# Exploring a nanobody interface with a response regulator receiver protein

The target, a response regulator receiver protein from Pirellulaceae (possibly one domain of it): MTNRLTIAVIDNDESIRTALRRLLQASGYSVTTFASAEAFLQETVADGPDCLLLDMRLGGTTGLQLQQILLNADRSIPTVFLTSQQDHLSRQSAMQAGAFDVLRKPIDAEILLDSIHHALNHT

The starting nanobody: EVQLLESGGGLVQPGGSLRLSCAASGRTFNIRLMAWFRQAPGKERELVSEIWINGDIYYADSVKGRFTISRDNSKNTLYLQMNSLKPEDTAVYYCNAYVWEDRTTKGYWGQGTLVTVSS

Here is the predicted structure of the unmutated complex.
């Protein structure tokens, strides 16, 4: 039985979700997208995603808050944060929250896919 | 776990140079980010510079053009070349690393090395 690895994308921008879905599906991943952290948290699945692409700036529950929620529930997921170029303090905070990587927008496809590959293959 | 050991601090005249080193040992395979922080007397610790595994580098405005961060991955050693030093650069300099382990990122700190810039 062949299982594709699943990437969840959380970003409030529909065009970003659509672009990332297309890129990641073309690269062989199963992809789910969510407009908010709340929408992600409401989905109850036995097997969560293998990697999370998480916008730092979400309305309502922020990306950092979502990471803390997952950590407190013992549900840590390898996470790559997506952030603006001017957020160096936010990049440090994301790493303190346990993120695998923090990438600046606009997102370079080769850099993103490489980060996801390493997040999924490091033990 | 990772251990960080800073060296290279000391007393230097204004305008002088120092090179700090931070040797990482232990389970260093998955170091994702290394950084230099500093803490001057009576002040909060501040980020000086950082270097990410993908090569991205950041410098605080106060050190841009004077300090250069670099990393030797084969030796797991972080460097900070400090040129044109000013009295305002006097501080304890700390090495920091974030390491991917056990499906999360854990942060580690060194004990610090003192840099004093004084005439």
């Amino acid at each position: 039985m062949t299982n594709r690895l699943t990437i969840a994308v959380i970003d409030n921008d529909e065009s970003i979700r659509t672009a990332l879905r297309r890129l990641l599906q073309a690269s062989g991943y199963s992809v789910t997208t969510f407009a908010s952290a709340e929408a992600f948290l409401q989905e109850t699945v036995a097997d969560g995603p293998d990697c999370l692409l998480l916008d730092m700036r979400l309305g309502g529950t922020t990306g950092l808050q979502l990471q803390q929620i997952l950590l407190n529930a013992d549900r840590s997921i390898p996470t790559v944060f997506l952030t603006s170029q001017q957020d160096h303090l936010s990049r440090q905070s994301a790493m303190q929250a346990g993120a695998f990587d923090v990438l600046r927008k606009p997102i370079d496809a080769e850099i993103l896919l490489d980060s996801i590959h390493h997040a999924l293959n490091h033990t | 776990e990772v251990q960080l050991l800073e060296s290279g601090g000391g007393l230097v005249q204004p305008g002088g140079s120092l090179r700090l080193s931070c040797a990482a040992s232990g389970r260093t395979f998955n170091i994702r980010l290394m950084a230099w922080f500093r803490q001057a007397p009576g002040k909060e610790r501040e980020l000086v510079s950082e270097i990410w595994i993908n090569g991205d580098i950041y410098y605080a405005d106060s050190v841009k053009g004077r300090f250069t961060i670099s990393r030797d991955n084969s030796k797991n050693t972080l460097y900070l070349q400090m040129n044109s030093l000013k009295p305002e650069d006097t501080a304890v300099y700390y090495c920091n690393a974030y390491v991917w382990e056990d499906r999360t990122t854990k942060g580690y700190w060194g004990q610090g090395t003192l840099v004093t810039v004084s005439s």

The site spans a target helix carrying H88, R91, Q92, M95 and Q96, a loop from G98 to F100, and the strand beginning at D101, with P78 and H122 nearby. All three nanobody CDRs and some framework make contact. Numbering runs sequentially along each chain rather than following an antibody scheme.

Every structure and outcome here comes from computational prediction, with nothing measured in a lab. Substitutions are always in the nanobody, and each round is compared with the current lead, the best design so far.

## Round 1: T to S at position 105

Swapping T for S in CDR3 ranks higher, and this becomes the current lead. Both residues lie against target G98 and share a backbone hydrogen bond with it. Serine loses a hydrogen bond to the target's A99 backbone, but nanobody W100 now packs against A99. Removing a methyl group may let the loops settle closer.

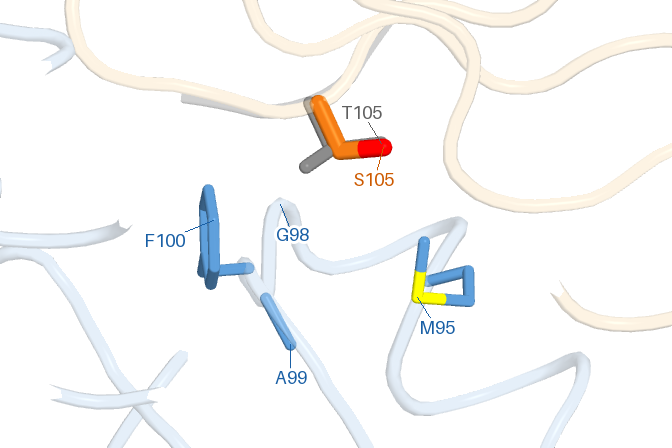
T to S at position 105 near target G98 and A99, with the old side chain gray, the new one orange and the target blue. Throughout, dashed lines are the polar contacts of just the one model drawn; a bond that most other predictions lack is treated as absent in the text.

## Round 2: L to K at position 33, W to L at position 52

With K33 in CDR1 and L52 in CDR2, the design ranks far lower and has no reliable docked structure. Both original residues touched target M95, and W52 also covered R91 and V102. A charge and a smaller side chain plausibly suit this greasy patch poorly, though their effects cannot be separated.

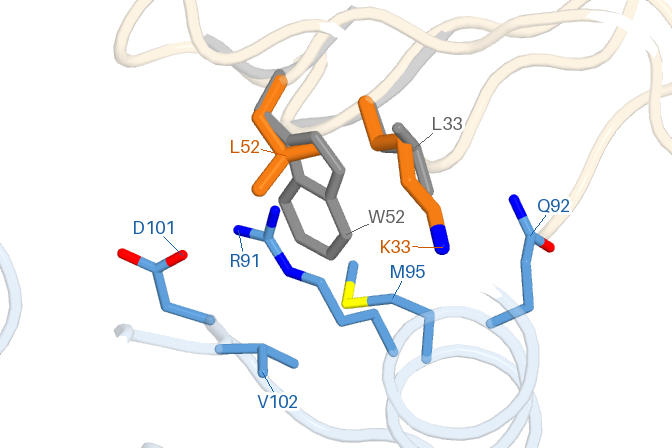
L to K at position 33 and W to L at position 52, overlaid on the earlier pose near target R91, M95 and V102.

## Round 3: N to S at position 54, S to T at position 105

Pairing S54 in CDR2 with a return to T105 comes out behind in the prediction. Position 54 merely trades a graze of target L103 for one of I111. Threonine regains the bond to target A99, but the G98 backbone bond and nanobody W100's packing on A99 disappear, consistent with serine fitting better.

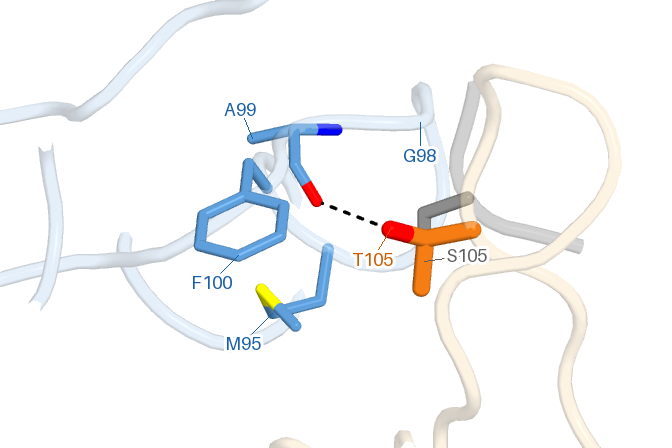
S to T at position 105, beside target G98 and A99.

## Round 4: N to V at position 54, T to N at position 104

The design with V54 and, in CDR3, N104 ranks lower. Valine packs against target I111, position 104 still just brushes target G98, and nanobody S105 gains a bond to the A99 backbone. These contacts do not explain the decline.

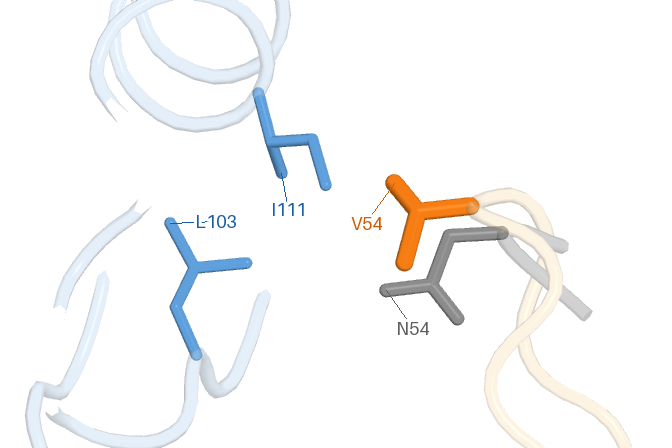
N to V at position 54, near target L103 and I111.

## Round 5: R to Q at position 32

Replacing R with Q in CDR1 sharply reduces predicted binding, leaving the placement uncertain. Arginine lay against target F100 and formed a salt bridge with D101. Glutamine is shorter and neutral, so this lone substitution suggests that reach and positive charge matter here.

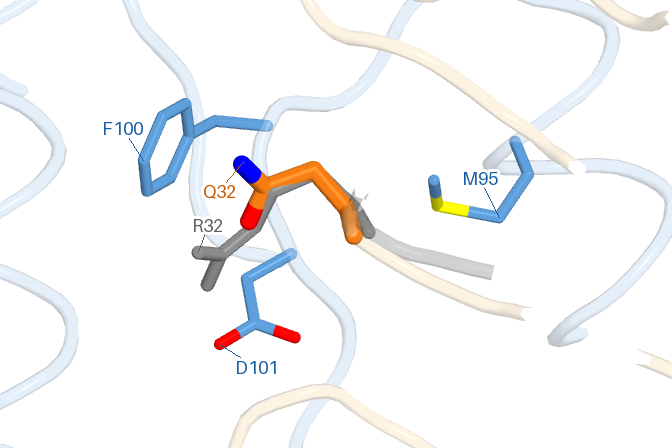
R to Q at position 32, near target F100 and D101.

## Round 6: S to E at position 105

Glutamate at 105 comes out far behind in the prediction, with no dependable pose. Serine sat directly against target G98, backbone to backbone. A long, charged side chain probably lacks room there, and nearby backbone carbonyls would offer its charge little support.

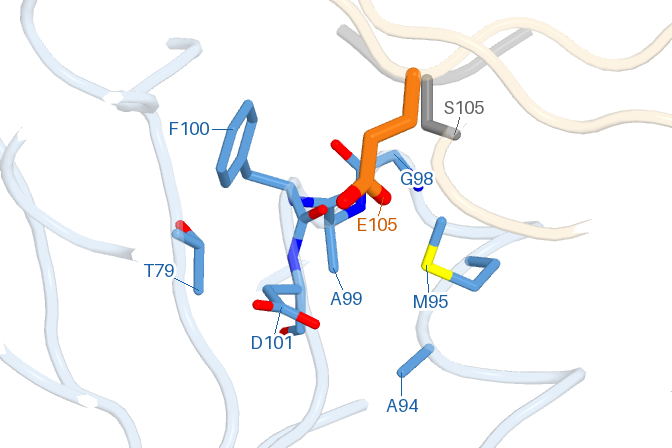
S to E at position 105, overlaid on the earlier pose near target M95, G98 and A99.

## Round 7: L to S at position 33, N to A at position 96, Y to G at position 98

Combining S33 with A96 and G98 in CDR3 ranks far lower, and no convincing complex emerges. Nanobody L33 and Y98 both covered target M95, with Y98 also on Q96, while nanobody N96 only grazed Q92. Stripping so much packing from the helix is the likely cost.

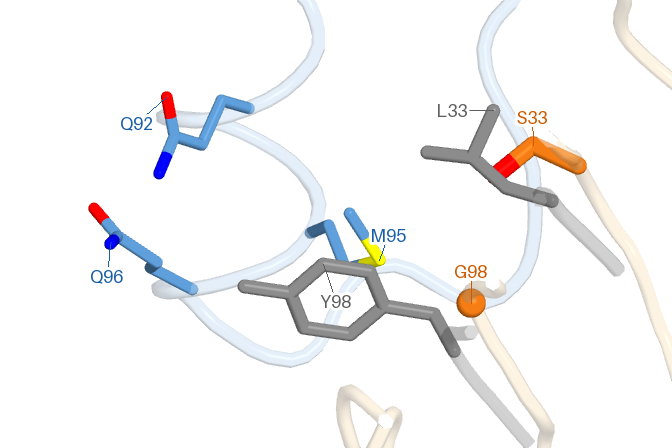
L to S at position 33 and Y to G at position 98, near target Q92, M95 and Q96.

## Round 8: W to F at position 52, Y to W at position 98

Predicted binding is improved with F52 and W98, and both enter the current lead. Phenylalanine keeps target R91 and V102 but releases M95. Tryptophan keeps M95 and Q96 and adds a hydrogen bond to Q92.

Nanobody N54 now packs on target I111, and S105 reaches M95 while exchanging its G98 backbone bond for one to A99. Redistributing aromatic bulk may fit the helix better, though neither substitution can take sole credit.

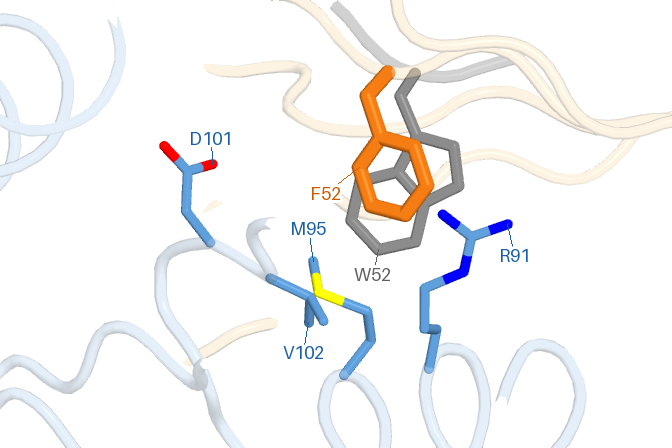
W to F at position 52, among target R91, M95 and V102.

## Round 9: I to R at position 53, N to H at position 54, Y to S at position 58

This CDR2 trio of R53, H54 and S58 comes out ahead in the prediction and carries forward. Histidine keeps the contact with target I111, adds L103, and hydrogen bonds to D101 and the V102 backbone. A ring that both packs and bonds seems well suited to this strand.

R53 has no stable partner, where isoleucine grazed target D101. S58 gives up tyrosine's packing and hydrogen bond with target H88, which framework L47 now touches. H54 is the most plausible contributor, but it is not tested alone.

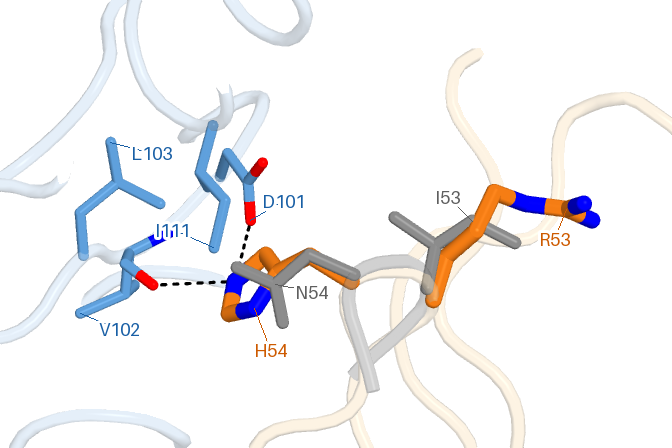
I to R at position 53 and N to H at position 54, near target D101, V102, L103 and I111.

## Round 10: W to Y at position 98, T to I at position 104

With Y98 and I104, predicted binding is essentially unchanged, so the current lead stays. Tyrosine keeps the packing on target M95 and Q96 but loses the Q92 bond. Isoleucine packs against target L71 and G98, nanobody F52 regains M95, and S105 recovers its G98 backbone bond. Gains and losses may cancel.

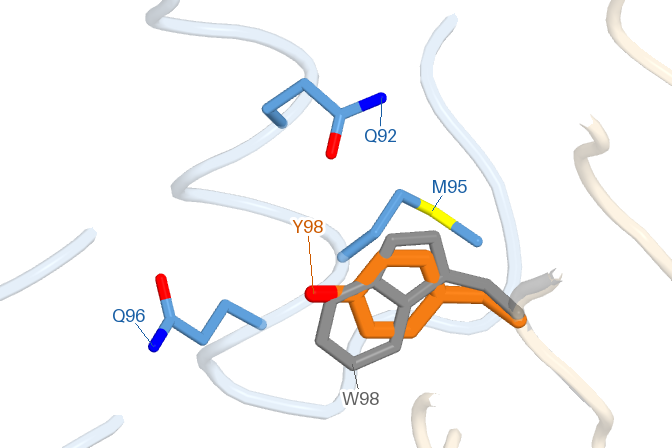
W to Y at position 98, beside target Q92, M95 and Q96.

## Round 11: E to V at position 50, D to S at position 56, W to K at position 100

Introducing V50 and S56 in CDR2 with K100 in CDR3 greatly reduces predicted binding, and the docking becomes unreliable. E50 and D56 both formed salt bridges with target R91, with E50 also bonding to Q92 and D56 pairing with R104. W100 covered target P78, A99, F100 and H122. Losing the acids, the ring or both could be responsible.

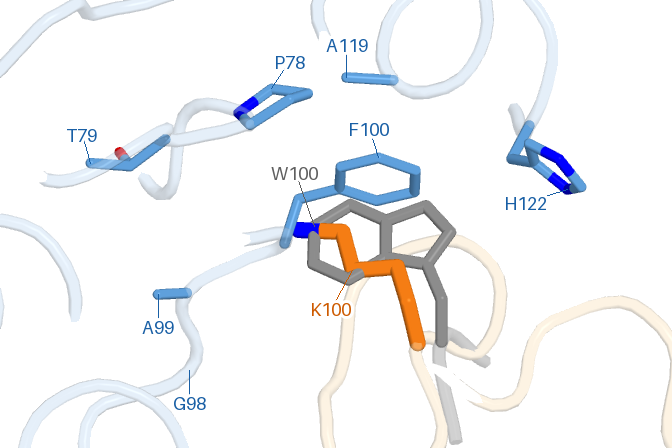
W to K at position 100, overlaid on the earlier pose near target P78, A99, F100 and H122.

## Round 12: F to S at position 29, W to Q at position 98, R to I at position 103

The variant carrying S29 in CDR1 with Q98 and I103 in CDR3 ranks far lower. Position 29 has no stable contact either way. Glutamine only skims target R91 and M95, where tryptophan packed on the helix. Isoleucine retains target P78 and adds S76 and H122.

However, the nanobody shifts: its R32, L33 and F37 leave target F100, M95 and Q92 respectively, with R32 and L33 finding other contacts. Losing the ring at 98 may unseat it.

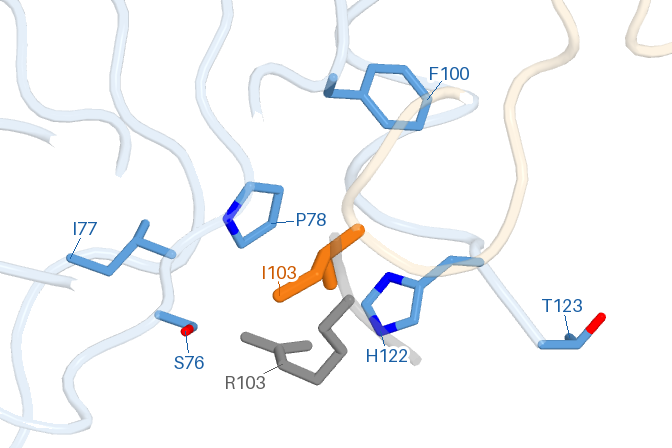
R to I at position 103, near target S76, P78 and H122.

## Round 13: A to R at position 35, E to I at position 50, I to R at position 57

With R35 in CDR1 and I50 and R57 in CDR2, the design falls far behind in the prediction and lacks a credible pose. A35 and I57 only brushed target Q92 and R104, whereas E50 bonded to R91 and Q92. Removing an acid and adding two arginines near positive target residues probably upsets the charge match.

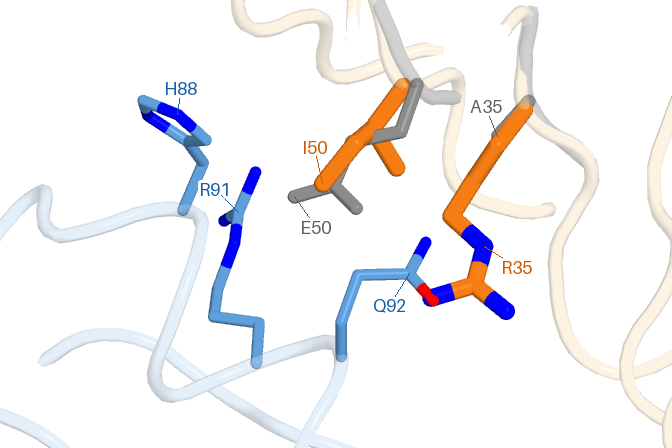
A to R at position 35 and E to I at position 50, overlaid on the earlier pose near target H88, R91 and Q92.

## Round 14: S to N at position 105

Asparagine at 105 ranks lower. It keeps serine's packing on target M95 and G98 and the A99 backbone bond, and nanobody F52 gains M95. The contacts offer no explanation, though threonine and glutamate also hint that extra bulk is unwelcome.

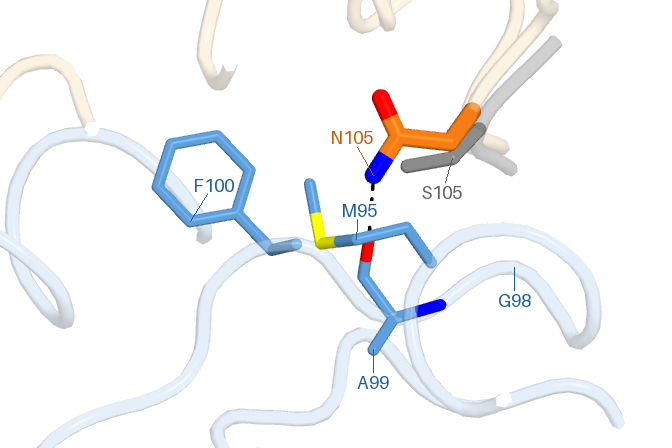
S to N at position 105, beside target M95, G98 and A99.

## Round 15: N to I at position 30, W to Y at position 98

Predicted binding is much reduced when I30 in CDR1 accompanies Y98. Isoleucine packs on target H118, where asparagine had no lasting contact, and tyrosine again loses the Q92 bond. Since Y98 was tolerated in round 10, suspicion falls on I30, although I104 may have been compensating there.

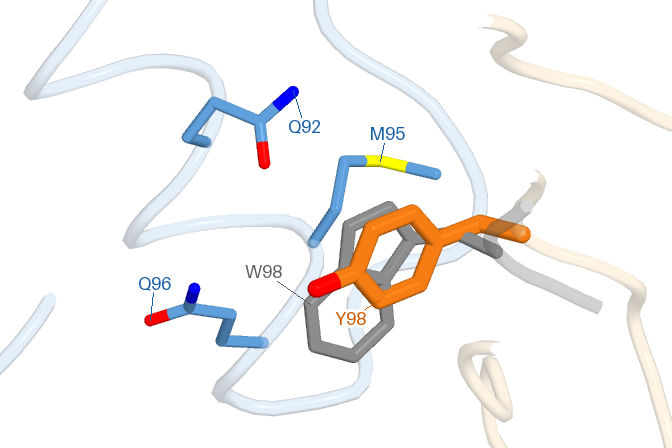
W to Y at position 98, near target Q92, M95 and Q96.

## Round 16: L to N at position 33, H to Q at position 54, S to R at position 58

Together, N33, Q54 and R58 rank far lower. Asparagine abandons target M95 and only grazes Q92. Glutamine keeps target I111 but loses L103 and both of histidine's hydrogen bonds. Arginine, unlike serine, packs on target H88 and R91 and bonds to the Q86 backbone, but brings positive charge close to R91. Any of the three could contribute.

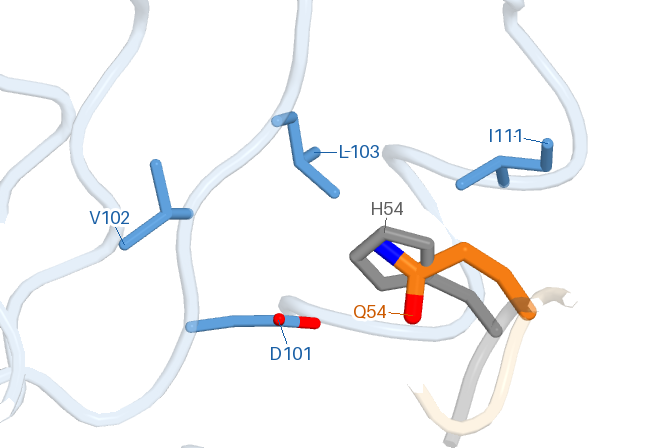
H to Q at position 54, near target D101, V102, L103 and I111.

## The resulting design

The best design is the lead from round 9: EVQLLESGGGLVQPGGSLRLSCAASGRTFNIRLMAWFRQAPGKERELVSEIFRHGDISYADSVKGRFTISRDNSKNTLYLQMNSLKPEDTAVYYCNAWVWEDRTSKGYWGQGTLVTVSS

It carries F52, R53, H54, S58, W98 and S105, ranks far higher than the starting nanobody, and has a confidently predicted interface.

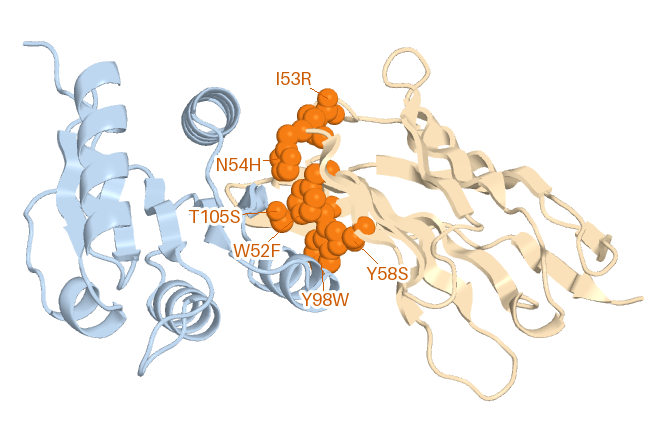
The final complex, with the target pale blue, the nanobody pale orange and substituted side chains as orange spheres.

## What this target wants from a binder

The predictions favor hydrophobic cover for the target helix: nanobody L33 on M95, an aromatic at 52 on R91 and V102, and another at 98 on M95 and Q96. Framework F37 and L47 add packing around target Q92, while W100 covers the patch at target P78, F100 and H122.

They also favor matched charges, with nanobody R32 facing target D101, and E50 and D56 facing R91. Histidine at 54 offers both packing and hydrogen bonds along the target strand, and small serine does best among the residues tried at 105.

Avoid neutralizing R32 or enlarging S105, the two lessons supported by single substitutions. The combined substitutions also argue against polar residues at 33, giving up the aromatics or acids, and adding positive charge near target R91.